User: The target is a DUF2124 domain-containing protein.

Target sequence: MEKKTGIVGLTGSFREAVADLSEGSKVVFTGSAAVCTPFIELLSYSIRDKGFEMVFIPNADASKARKIKKQKNIGMSVVDEVVDPENPAVVVVMGGLAMPKFGCPAEDVTAMIKEISDEDPMIIGVCFMGIFKRSGWDEKIPFKTIIDTSMETQVKNL

Starting minibinder: MTDEEKFRELFDKLWDAPTPDIDLVKQFIKVLFESNAPPDIKVIGVYDKDGIFHPIFDPKALDQ

Backbone model:
Amino acid sequence: MEKKTGIVGLTGSFREAVADLSEGSKVVFTGSAAVCTPFIELLSYSIRDKGFEMVFIPNADASKARKIKKQKNIGMSVVDEVVDPENPAVVVVMGGLAMPKFGCPAEDVTAMIKEISDEDPMIIGVCFMGIFKRSGWDEKIPFKTIIDTSMETQVKNL
Amino acid sequence: MTDEEKFRELFDKLWDAPTPDIDLVKQFIKVLFESNAPPDIKVIGVYDKDGIFHPIFDPKALDQ
């Protein structure tokens, strides 16, 4: 298990996880809009120079897919512009979806991924404080990589 | 209290929260950036109409 620190560990690990994707690849982030959006914007910012098409799907509801765009003097933002989420190369699952009192079943995420994908995408989990292990999502979703930050970022390749 | 202890305390509050708690998320972000921000990065941002914080970055250190 590789250990890195804080925000640089989080963004560096994420850039490494997607390093082999081609320019133009579609990257879908799914998470809770209220809790996960700032982190999704941080992650998308860290890969902003790769030429990816970046999409946010709130709460695993693909009908609500929205673009993530670079905004002048802000960075990356989820914008109110409808986008086609189909056939991503990567789906990034945010730990906020697994929160016990306001999250969703892991089944909603796997169903959404099947709905939008003709071929299985790489599934990356991003969470804090062991959310995926605590929730059992690490056994339910076929993550390729889990990036788990507790002030030290840990990367587990599965 | 260390930054790790602060982060854990905030997480435990969020874990027990019955709804998403934007103020706890803001505190999470603050602790994360304050403890580990590269020296030449200042954490600033804007809140949208729904209260969601949008961080503003231009740190080359995040691309390392």

Expert: All structures here are computed, and each outcome is a prediction from the modelled interface rather than a measurement.

User: What do the binder mutations F11W and V25D do?

Expert: This candidate underperforms the starting design in silico. It enlarges a ring in the binder's first helix and adds a charge to the second. Neither design can be placed reliably on the target, so contacts offer no explanation.

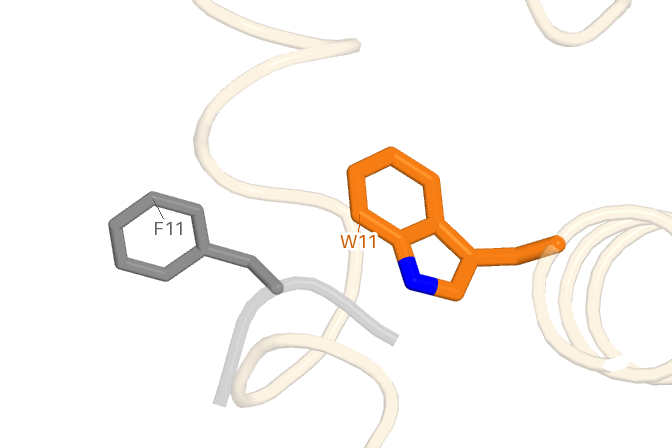
F11W is shown with the old binder laid onto the new pose, old side chain gray and new orange; target residues, blue in other close-ups, are too distant to draw. Throughout, dashed lines are the polar contacts of just the one model drawn; the description keeps to bonds found in a majority of the models.

User: What about N36D with I44K?

Expert: Predicted binding is about the same, and the starting design stays. Neither D36, in a binder loop, nor K44, on its first strand, finds a lasting partner on the target.

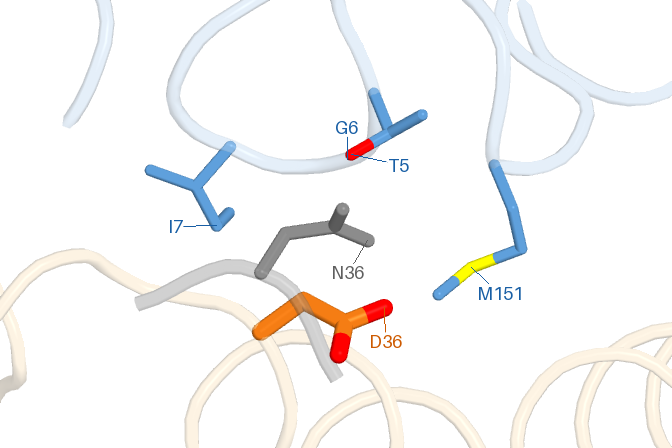
N36D is shown with target T5, G6, I7 and M151.

User: And F28N with L32V?

Expert: The pair is expected to reduce affinity. Both mutations remove hydrophobic surface from the binder's second helix, but the binding arrangement is uncertain before and after, which leaves the cause open.

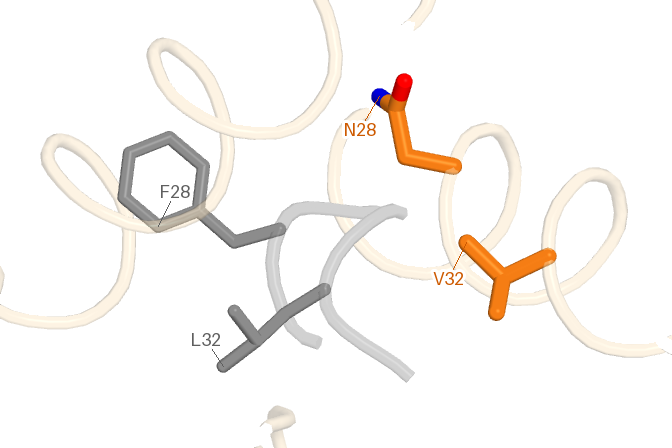
L32V and F28N are shown with the old binder overlaid on the new pose and no target residue nearby.

User: What if F28L is made alone?

Expert: It performs on a par with the start in silico and is not kept. Leucine stays hydrophobic while giving up the ring, and it only grazes target F39.

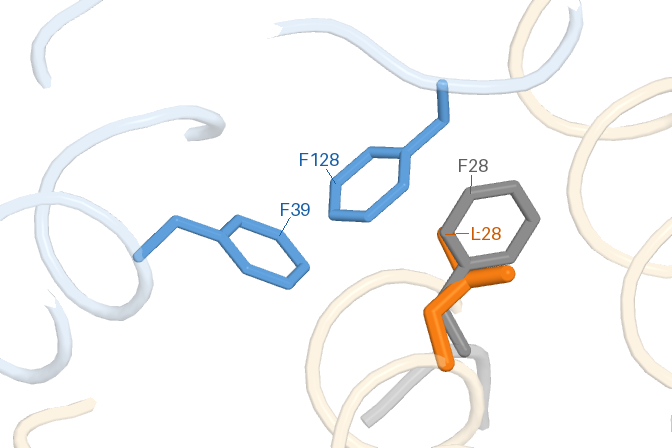
F28L appears with target F39 and F128.

User: How about F11Q and I56M?

Expert: This candidate is predicted to bind worse. A polar amide replaces a ring in the binder's first helix, and a flexible chain replaces a branched one on its second strand. There is no dependable complex to interpret.

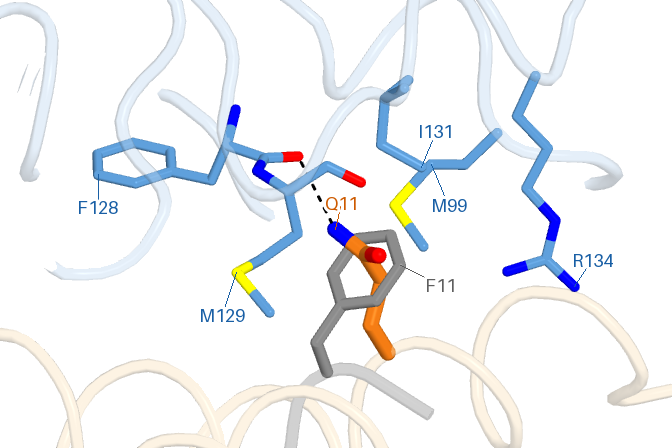
F11Q is shown with target M99, F128, M129, I131 and R134.

User: And Q64N?

Expert: Expected affinity is much the same, so the starting design remains. The mutation shortens the side chain at the binder's C-terminus, and placement on the target stays uncertain.

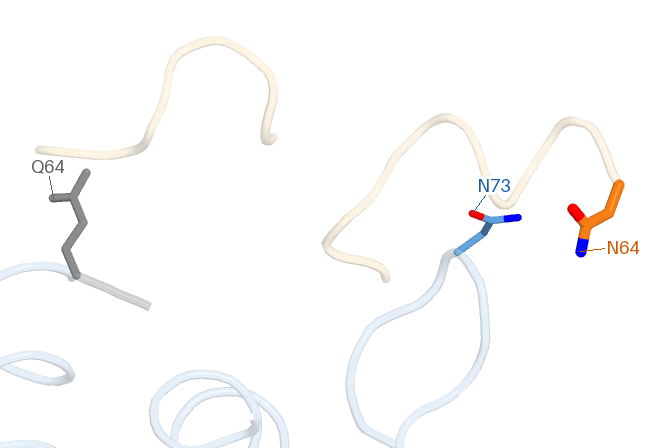
Q64N appears near target N73, with the old binder laid onto the new pose.

User: What happens with I29L and F53L?

Expert: They are expected to enhance affinity greatly, making this the best design so far. Where the start has no settled placement, L29 in the binder's second helix now rests against target P38 and F39. L53, on its second strand, just brushes target T37, P38 and E41. Leucine suits helices better than isoleucine and may fit that hydrophobic patch more easily, although neither mutation is tested alone.

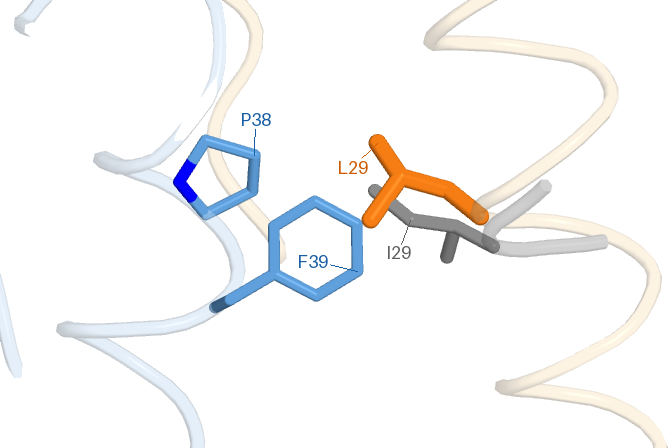
I29L appears beside target P38 and F39.

User: Building on that, what do L14M and Y47E do?

Expert: The candidate underperforms in silico and is dropped. In the binder's first helix, L14 lies against target M99, whereas M14 only skims M99 and F102. On the binder's first strand, Y47 meets target I74 and hydrogen-bonds to S77, and E47 does neither. Other binder contacts with target V8, R48 and M99 also go, and new ones with I7, T37 and R134 apparently fail to compensate.

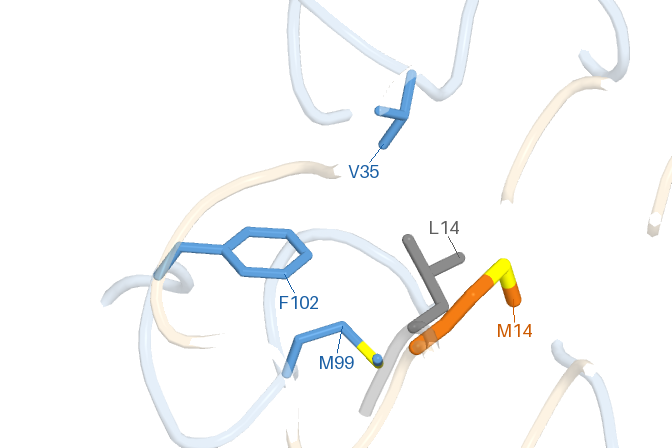
L14M is shown with target V35, M99 and F102.

User: And F33L?

Expert: It is predicted to bind better and is carried forward. F33, in the binder's second helix, lightly contacts target I7 and L42, and leucine keeps just the light contact with I7. Elsewhere, binder D12 and D40 gain salt bridges to target R134 and R15, respectively. The smaller side chain may let the binder settle in a way that pairs these charges.

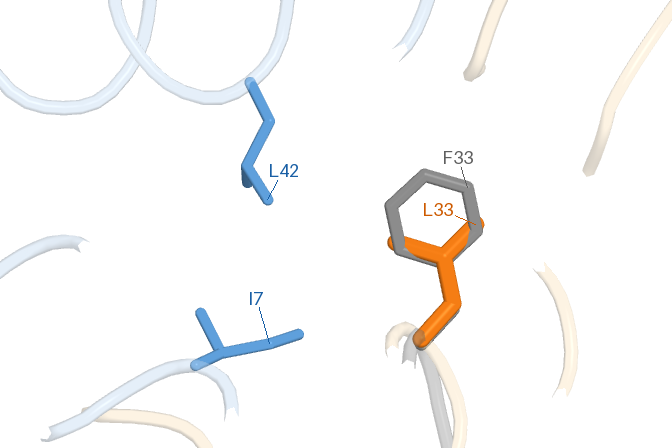
F33L appears with target I7 and L42.

User: What does I52V do?

Expert: Expected affinity hardly changes, so I52 stays. On the binder's second strand, isoleucine reaches target A33 and T37, while the shorter valine reaches only T37. The A33 contact seems to matter little.

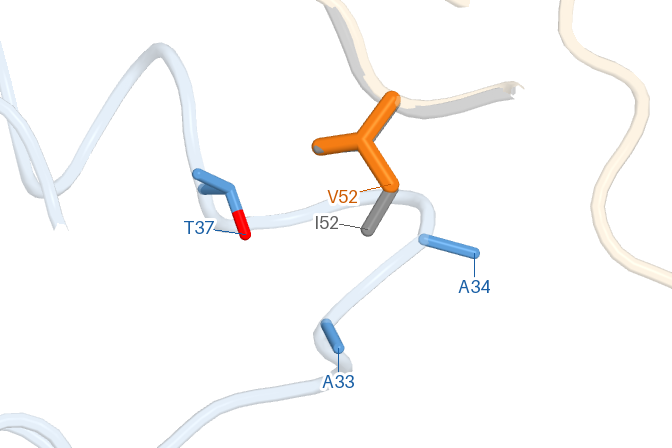
I52V is shown with target A33, A34 and T37.

User: How do F28I and F57M fare?

Expert: They are predicted to bind far worse, and the complex can no longer be modelled reliably. Beforehand, binder F28 sits against target F39 and F128. Binder F57, on the second strand, nestles among target E41, L42, Y45, I74 and G75, with a hydrogen bond between its backbone and that of I74. Removing both rings plausibly weakens two anchors, though their shares cannot be separated.

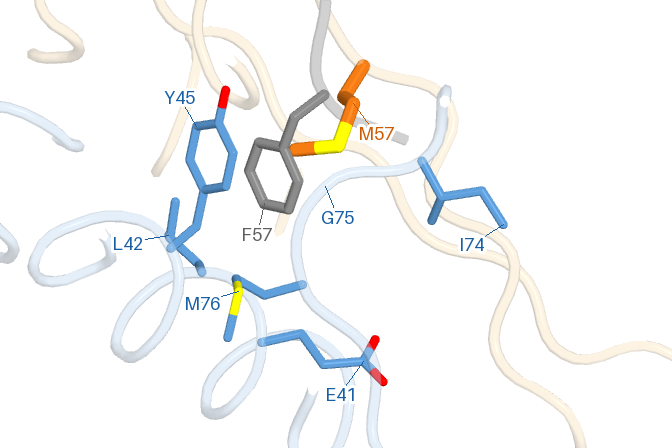
F57M is overlaid on the earlier design's pose, with target E41, L42, Y45, I74, G75 and M76.

User: What about W15Y with L32M?

Expert: This candidate outperforms the best design so far by a wide margin in silico and replaces it. Y15, in the binder's first helix, keeps tryptophan's contacts with target M99, P100, I131 and R134. M32, in the second helix, keeps leucine's contacts with target G6, I7, F39, F128 and M151 and also reaches L10.

Binder F11 gains target F128 and binder I41 gains target I7, while binder D12 loses its salt bridge and P20 its contact with target A34. Methionine's longer, flexible chain may fill the hydrophobic pocket better, but either mutation could drive the gain.

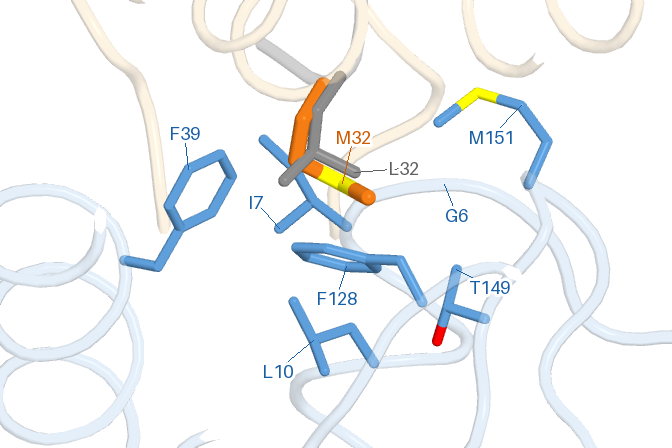
L32M is shown among target G6, I7, L10, F39, F128, T149 and M151.

User: And R8K?

Expert: Predicted binding is essentially unchanged, and R8 is retained. Either long, positive side chain lies against target M129 from the binder's first helix. Binder D3 loses contact with target M151 at no evident cost.

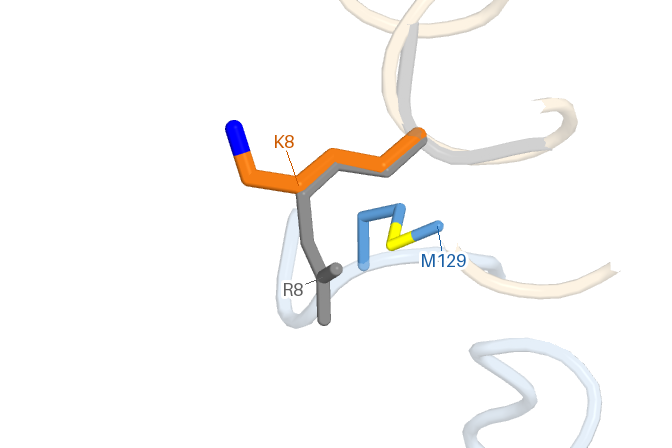
R8K appears beside target M129.

User: What if I52V is combined with P55V?

Expert: The result is roughly level in silico, so neither is adopted. Binder V52 again keeps target T37 and gives up A33. On the same strand, P55 rests against target P38 and E41, while V55 keeps P38 and makes a backbone hydrogen bond to E41, plausibly through the amide hydrogen that proline lacks. Binder D40 switches its salt bridge from target R15 to R48.

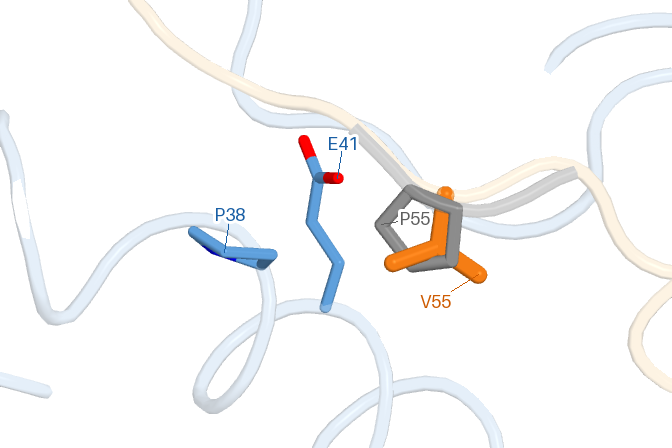
P55V is shown with target P38 and E41.

User: What do F7M and I56F do?

Expert: They are expected to reduce affinity sharply and are discarded. F7, in the binder's first helix, fits against target F128, M129, S150 and M151, while binder I56 only grazes target N73 and I74. With both mutated, the binder has no reliable placement. Losing the well-surrounded ring is a plausible cause, though extra bulk at position 56 could contribute.

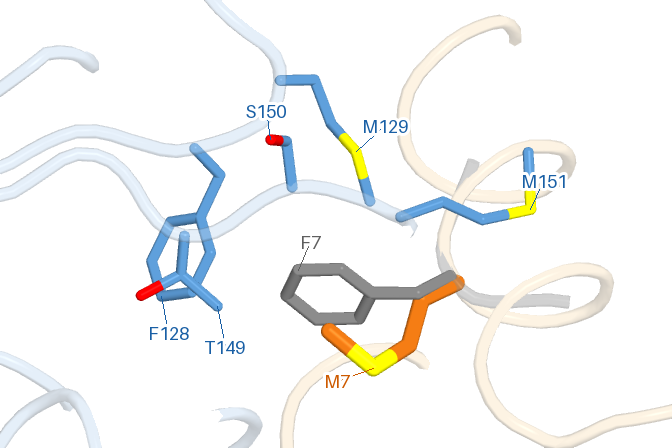
F7M is shown with target F128, M129, T149, S150 and M151.

User: How about D16N with H54Y?

Expert: This candidate is predicted to bind far worse and is not kept. In the binder's first helix, D16 brushes target K101, and N16 forms a backbone hydrogen bond to it. On the binder's second strand, H54 and Y54 each lie against target E41 and hydrogen-bond to it. The binder gains contacts with target A34, M99 and F102 and loses some with V35 and M151. These exchanges do not readily explain so large a drop.

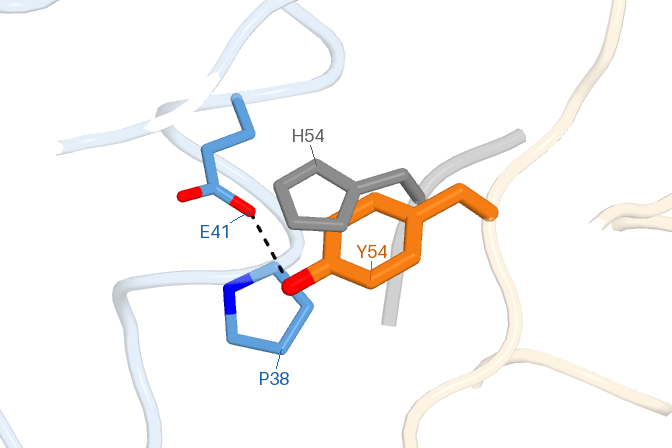
H54Y appears with target P38 and E41, with the old binder laid onto the new pose.

User: And V25T with P59V?

Expert: The pair underperforms the best design so far in silico. V25, in the binder's second helix, rests against target V35, whereas the more polar threonine only skims A34 and V35. In a binder loop, V59 meets target N73 more fully than proline does. The looser hydrophobic contact at position 25 may outweigh that gain, but neither mutation is isolated.

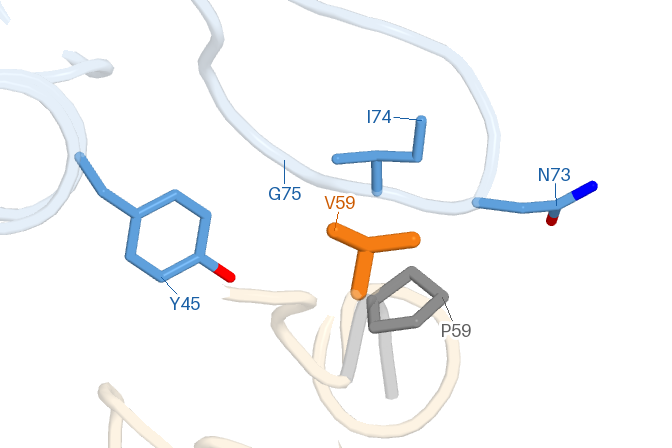
P59V is shown with target Y45, N73, I74 and G75.

User: Which design is best overall?

Expert: The one carrying W15Y, I29L, L32M, F33L and F53L, which is predicted to bind far better than the start.

Final sequence: MTDEEKFRELFDKLYDAPTPDIDLVKQFLKVMLESNAPPDIKVIGVYDKDGILHPIFDPKALDQ

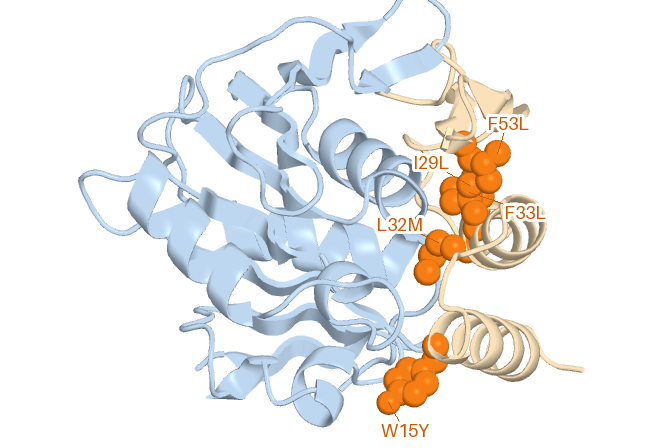
The final complex is shown with the target pale blue, the binder pale orange and side chains that differ from the start as orange spheres.

User: What does this target want from a binder?

Expert: The predictions favor broad hydrophobic coverage. The binder's first helix presents aromatic F7, F11 and Y15 to the surface around target M99, F128 and M129. Its second helix sets V25 against target V35, F28 and L29 against target F39, and the long M32 into the pocket by target I7 and L10, with leucine preferred over phenylalanine at binder position 33. On the binder's strands, the rings of Y47 and F57 meet target I74. Polar support comes from binder D40 with target R15 and binder H54 with target E41.

Binder positions 8, 52 and 55 tolerate the mutations tried. The predictions disfavor candidates that remove the rings at 7, 47 or 57, or put polar residues at 11, 25 or 28, although each of these warnings rests on paired mutations.